# Shaping a minibinder against a Rhodobacterales site-specific integrase

This site on a site-specific integrase from Rhodobacterales mixes two kinds of chemistry. Proline, leucine and phenylalanine offer nonpolar surface to cover, while nearby threonines and basic residues need polar partners or access to water. A binder has to accommodate both, and much of the site lies on loops.

Target sequence: MPWIDVPEFYRTLEVPTTTNLALRMLILTAARSGPLRFMRYDQIEDDIWTIPAHQMKGRLGQTADFRVPLSGEAQRVVDLTKPFYRDGFLFPGLRKGVISDMTMGQHMRKAGLPYRPHGFKSSFRDWVADRTNAPREVAETSLGHVAGSQVERAYRRTDYLEQRRLIMNEWARYVTGEEESIHDDF

The starting design is a helical minibinder of 63 residues: PPVYSPEEFLRTLLAQAPEFVEELADEEERRGPGSMSDEEIRQAVSEFLEPMRQFTENWLAAQ

All structures and outcomes here are computed predictions, and none has been measured.

At the start, binder Tyr4, Phe9, Thr12, Leu13 and Pro51 gather around target Phe84. Binder Phe20 and Glu23 lie against target Leu94, and binder Glu27 forms a salt bridge with target Arg95. Each trial changes the binder and is compared with the running best.

## Trial 1: Y4M+A15G+Q16E

Y4M+A15G+Q16E ranks far worse than the start. Binder Tyr4 covers target Pro16, Leu80, Pro83 and Phe84, while Ala15 and Gln16 sit by target Thr17. The variant cannot be placed confidently on the target, so there are no new contacts to show which change is responsible.

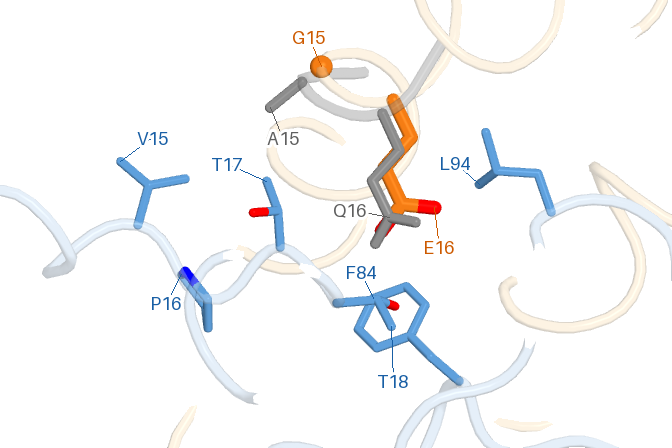
Q16E and A15G laid onto the earlier pose near target Val15, Thr17 and Thr18, with old side chains gray, new ones orange and target residues blue. Only one of the repeated predictions is pictured each time, with dashes for its possible hydrogen bonds; a bond that most other predictions lack is treated as absent in the text.

## Trial 2: Q16G+F20L

With Q16G+F20L the design ranks far worse, and its pose is uncertain. Glycine removes the side chain that meets target Thr17, and leucine replaces the ring resting on target Leu94. Lost packing or a less stable helix 1 could each contribute.

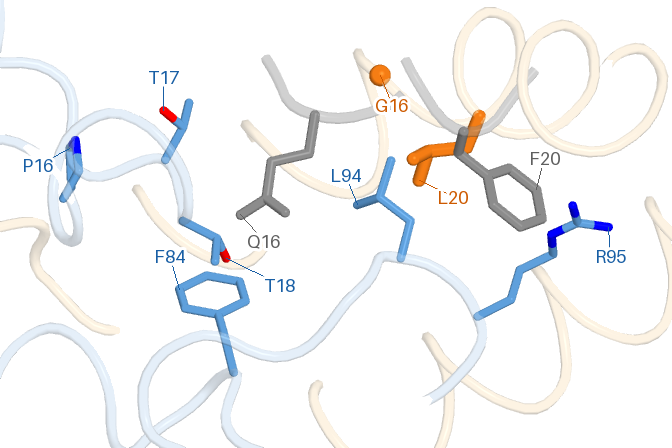
Q16G and F20L laid onto the earlier pose near target Thr17, Leu94 and Arg95.

## Trial 3: Y4M

Y4M ranks far better and becomes the running best. Methionine in this binder loop keeps target Pro16, Pro83 and Phe84, but gives up tyrosine's packing and backbone hydrogen bond with target Leu80. Meanwhile binder Thr12 reaches target Thr17, and binder Gln16 gains hydrogen bonding to target Thr18.

A flexible, slimmer side chain may let helix 1 settle more favorably. The result also points to A15G, Q16E or both as the trouble in trial 1.

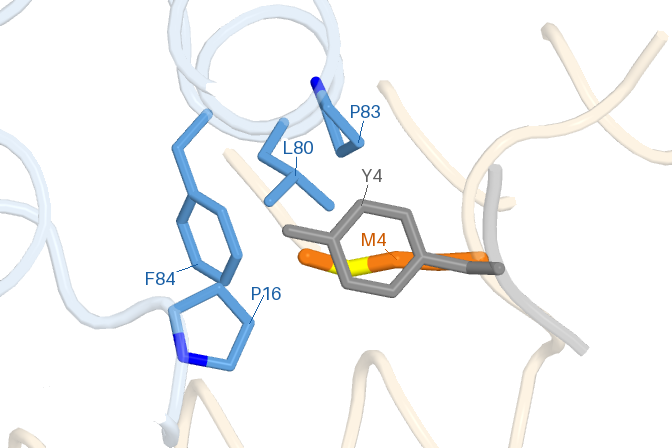
Y4M beside target Pro16, Leu80, Pro83 and Phe84.

## Trial 4: F55L

F55L ranks far worse than the Y4M design. Binder Phe55, on helix 2, only grazes target Pro83, yet the leucine variant has no reliable pose. So faint a contact does not explain the drop, though the ring might support the binder's own packing.

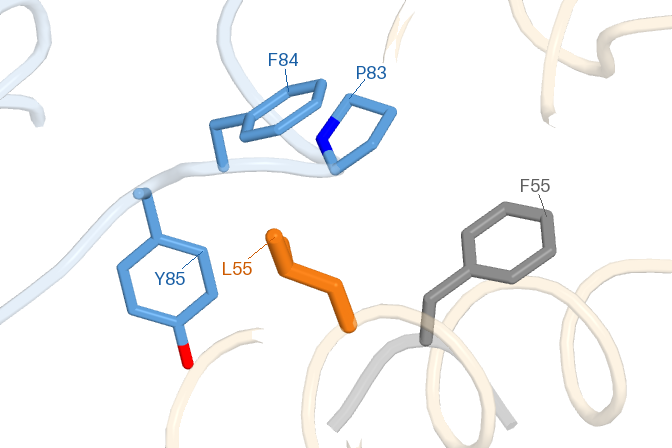
F55L laid onto the earlier pose beside target Pro83, Phe84 and Tyr85.

## Trial 5: E8V+F55L

The pair E8V+F55L ranks far worse. Binder Glu8, on helix 1, has no lasting contact with the target, and the variant's placement is unresolved. On this background, valine does not make up for F55L.

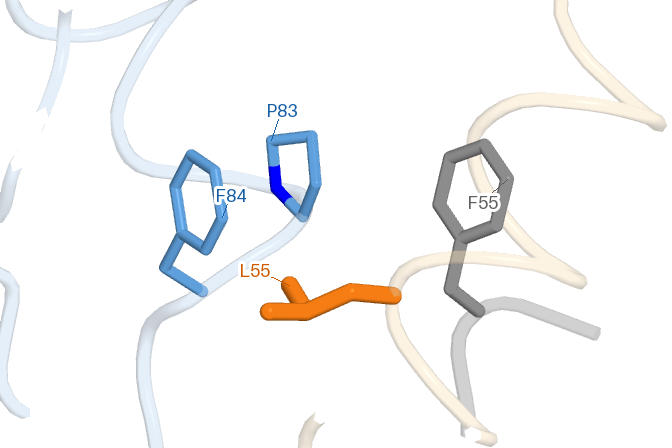
F55L beside target Pro83 and Phe84.

## Trial 6: A15G+E28D+T56V

A15G+E28D+T56V comes out far worse. Binder Ala15 loses its light touch on target Val15 and Thr17, while positions 28 and 56 stay off the target. Glycine and aspartate both favor helices less than the residues they replace, so the cost may lie within the binder.

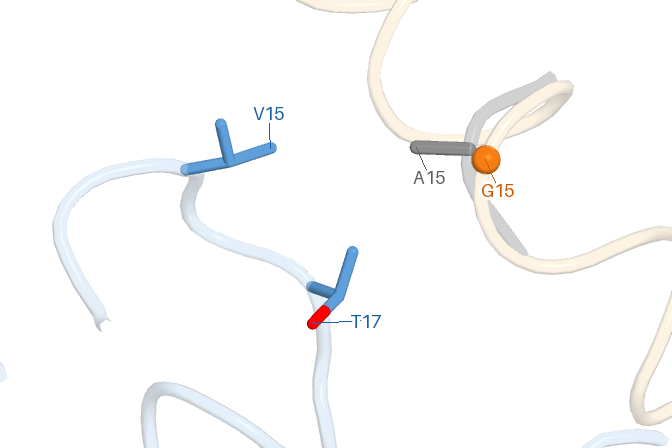
A15G near target Val15 and Thr17.

## Trial 7: A15G+F20L+F55L

Together, A15G+F20L+F55L rank far worse and yield no dependable pose. In the running best, binder Phe20 rests on target Arg95, while Ala15 and Phe55 only skim the target. Every side chain gets smaller, but F55L is already costly alone, so little can be concluded about the others.

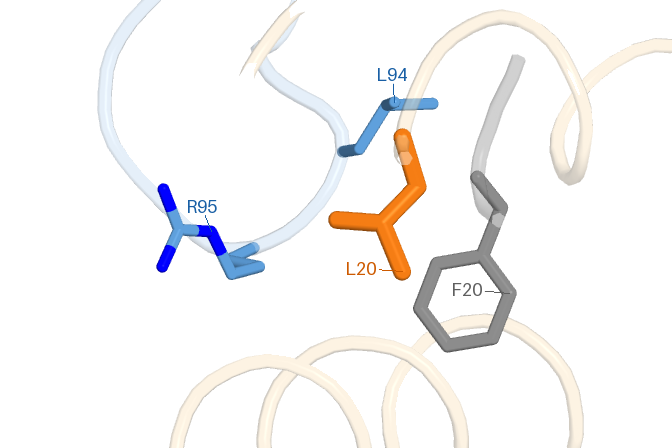
F20L beside target Leu94 and Arg95.

## Trial 8: L14A+P51N

L14A+P51N ranks better and is carried forward with Y4M. Binder position 14 makes no steady target contact with either residue. Pro51 lies on target Phe84, whereas Asn51 packs against and hydrogen-bonds to target Arg86, and also bonds to the backbone of target Leu94 and Arg95. An amide suits exposed loop backbone because it can both donate and accept hydrogen bonds.

The pose shifts too. Binder Phe9 and Leu13 leave target Phe84, binder Glu8 meets target Pro16, and binder Arg11 packs on target Val15 and pairs with target Glu14. Asn51 is a plausible source of the gain, but neither change is tested alone.

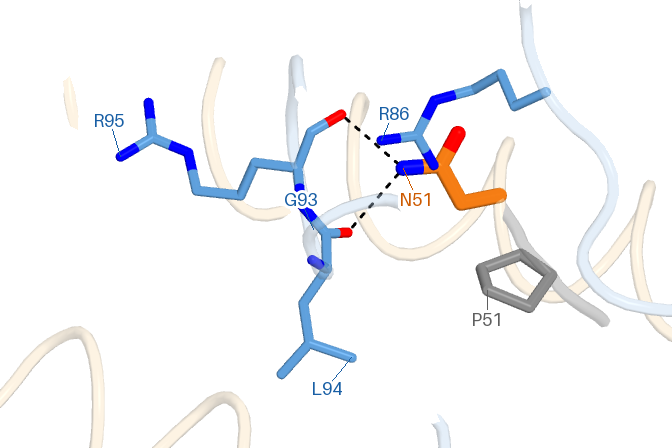
P51N near target Arg86, Gly93, Leu94 and Arg95, with the old binder laid onto the new pose.

## Trial 9: A15G+V21I+F55L

Against the new running best, A15G+V21I+F55L ranks far worse. Binder position 55 now lies on target Pro83 and Phe84, and leucine keeps both. Position 21 stays clear of the target, and Gly15 loses touch with target Thr17. Binder Gln16 gains target Leu94, but the Glu8 and Arg11 contacts disappear, suggesting that helix 1 sits differently.

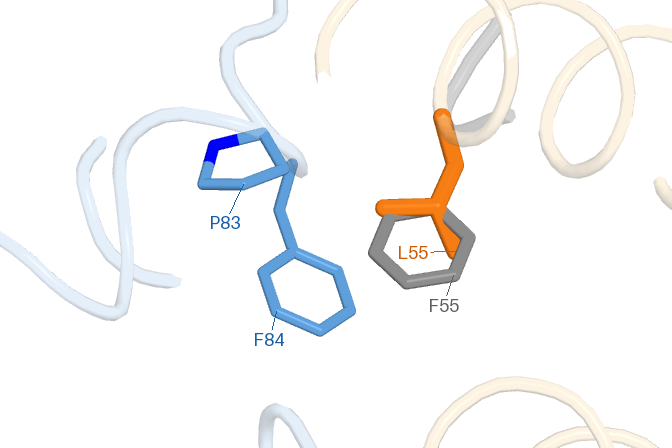
F55L against target Pro83 and Phe84.

## Trial 10: F55L

On its own, F55L ranks worse, a milder drop than in trial 4. Leucine meets target Pro83 and Phe84 just as phenylalanine does, so the contacts leave the difference unexplained.

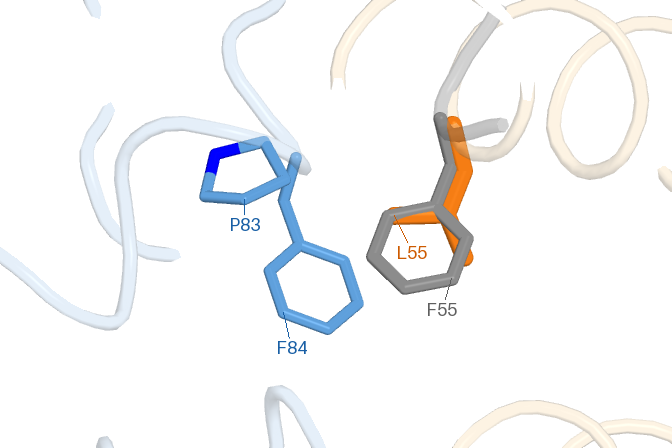
F55L with target Pro83 and Phe84.

## Trial 11: E8R+E47Y+F48L

E8R+E47Y+F48L ranks far worse, with no trustworthy pose. Binder Glu8 lies on target Pro16, Glu47 forms a salt bridge with target Arg95, and Phe48 covers target Leu94. The changes make the binder more positive beside a basic site and shrink a nonpolar contact, and either effect could hurt.

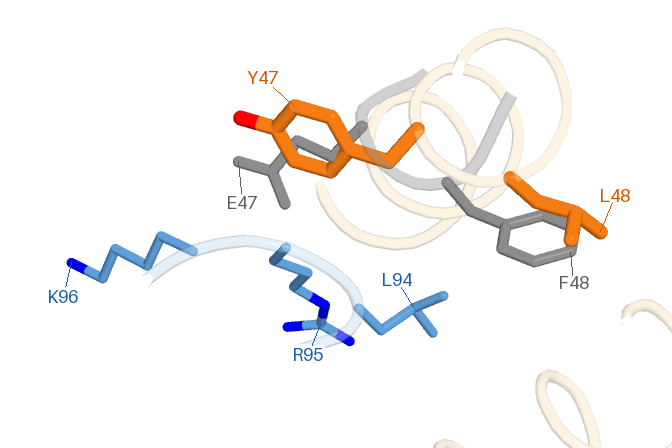
E47Y and F48L beside target Leu94, Arg95 and Lys96.

## Trial 12: S5P+F55L

The ranking is far worse for S5P+F55L. Binder position 5 stays off the target, and Leu55 holds the same partners as Phe55. Binder Asn58 gains a hydrogen bond to the target Tyr85 backbone, but Met4 loses target Phe84, Thr12 loses target Thr17, and the Arg11 salt bridge breaks. Since the drop exceeds that of F55L alone, proline may be constraining the loop that carries Met4.

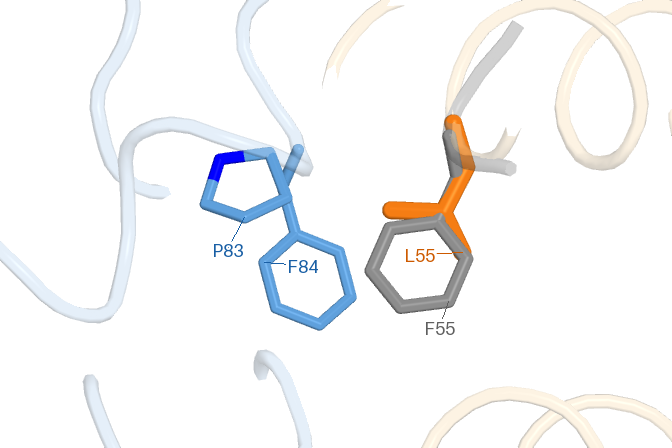
F55L next to target Pro83 and Phe84.

## Trial 13: E22F+E47W+F55A

E22F+E47W+F55A ranks far worse. Binder Glu22 and Glu47 lose their salt bridges to target Lys110 and Arg95. Phe22 hardly reaches the lysine, although Trp47 packs on target Arg86 and Arg95 and hydrogen-bonds to the latter's backbone. Ala55 keeps target Phe84 but no longer reaches Pro83. Other contacts are both gained and lost, and no single change can be blamed.

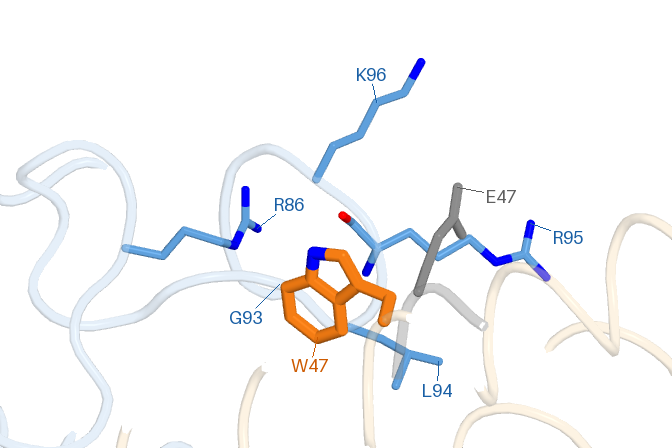
E47W among target Arg86, Leu94, Arg95 and Lys96.

## Trial 14: F20L+F55L

F20L+F55L ranks far worse and leaves the pose in doubt. It removes the binder rings lying on target Arg95 and on target Pro83 and Phe84. F55L alone costs less on this background, which suggests that Phe20 matters, perhaps because a flat ring fits well along an arginine side chain.

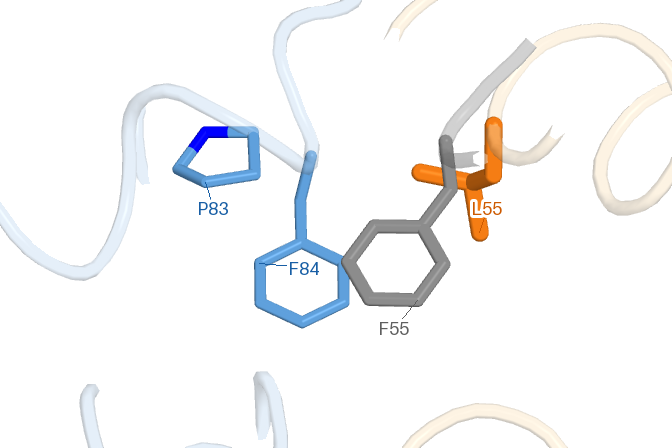
F55L near target Pro83 and Phe84.

## Trial 15: A15G

A15G by itself ranks far worse. The only contact lost is a marginal one with target Thr17, which seems too small to account for that. More likely, glycine loosens helix 1 right beside binder Gln16. This fits the poor showing of every variant containing A15G.

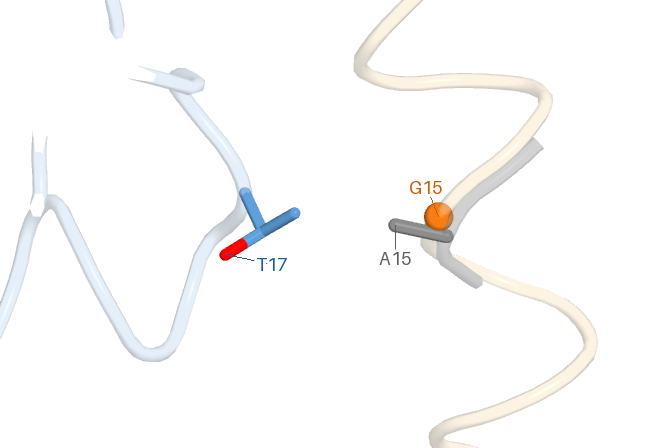
A15G beside target Thr17.

## Trial 16: E8V+P18R+F55L

E8V+P18R+F55L ranks better and becomes the running best. Binder Val8 keeps target Pro16 with a wholly nonpolar side chain, Leu55 keeps target Pro83 and Phe84, and position 18 has no steady target contact before or after. Binder Gln16 gains packing on target Thr17, Phe84 and Leu94, while Met4 loses target Phe84 and Arg11 loses target Glu14 and Val15.

F55L alone ranks worse, so E8V, P18R or their combination with it must make the difference. Removing a proline may let helix 1 seat Gln16 better, but that is an inference. E8V+F55L fares badly in trial 5, though on a different background.

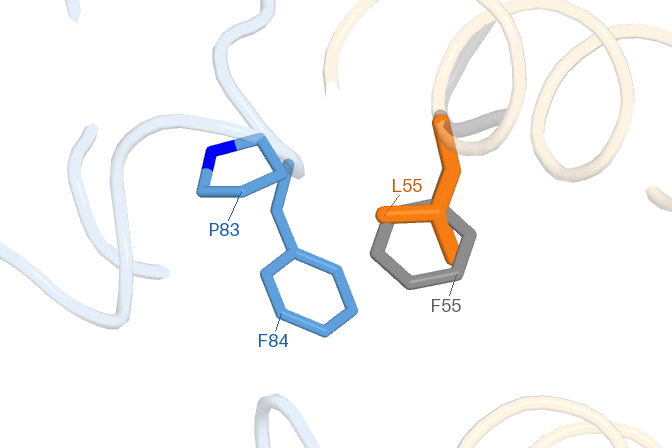
F55L facing target Pro83 and Phe84.

## Trial 17: P1A+E47M

P1A+E47M ranks about the same and is not kept. Ala1 gives up proline's contact with target Asp79. Met47 still lies along target Arg95 and Lys96, but cannot form the salt bridges that Glu47 makes. Binder Glu23 leaves target Leu94 and pairs with Arg95, which may compensate.

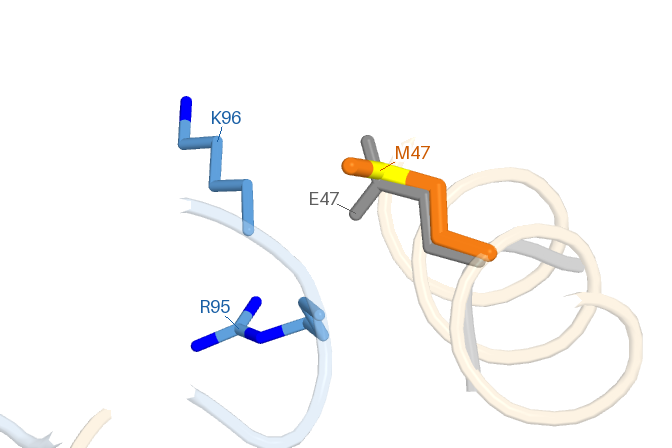
E47M beside target Arg95 and Lys96.

## Trial 18: E22L

E22L leaves the ranking essentially unchanged, so the running best stands. The salt bridge from binder Glu22 to target Lys110 gives way to a glancing leucine contact. That ion pair seems to add little, as is common where water competes for the charges.

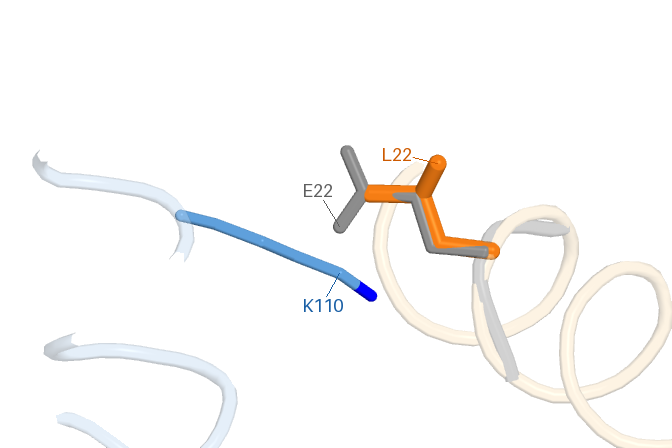
E22L beside target Lys110.

## The final design and what this target wants

The overall best is the design from trial 16, carrying Y4M+E8V+L14A+P18R+P51N+F55L. It ranks far better than the start, and its predicted interface is confident.

Final sequence: PPVMSPEVFLRTLAAQAREFVEELADEEERRGPGSMSDEEIRQAVSEFLENMRQLTENWLAAQ

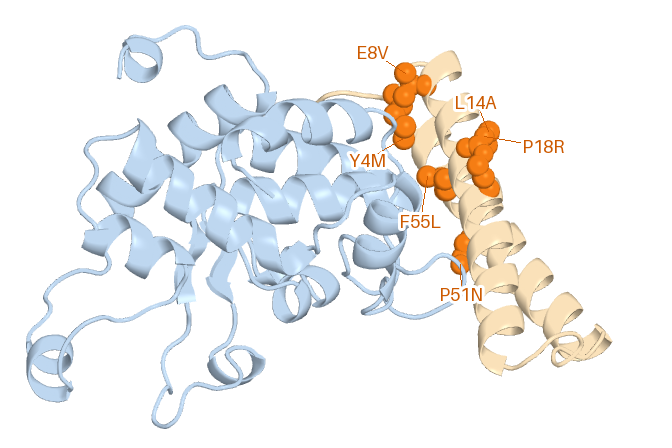
The whole final complex, with the target pale blue, the binder pale orange and side chains that differ from the start as orange spheres.

The predictions favor nonpolar cover for target Pro16, Pro83 and Phe84, supplied by binder Met4, Val8 and Leu55 together with Thr12. Methionine over tyrosine at position 4 is the clearest single gain. Position 55 depends on context: leucine is accepted alongside E8V+P18R, but phenylalanine ranks better in both direct comparisons.

Around the target's loops, the models favor amides. Binder Gln16 hydrogen-bonds to the target Thr18 backbone, and Asn51 to target Arg86 and the backbone of Leu94 and Arg95. Binder Glu19 adds bonds to target Thr17 and Thr19. Phe20 on target Arg95 and Phe48 on target Leu94 look worth keeping aromatic, though neither is changed alone.

Binder acids complement target Arg95, Lys96 and Lys110, but the salt bridges from positions 22 and 47 appear individually replaceable, by leucine and methionine respectively. Aromatics there occur only in combinations that rank far worse.

Above all, the predictions argue against glycine at binder position 15, and more tentatively against proline at position 5 or replacing Gln16. Residues that scarcely reach this target can still matter greatly, probably by holding their neighbors in place.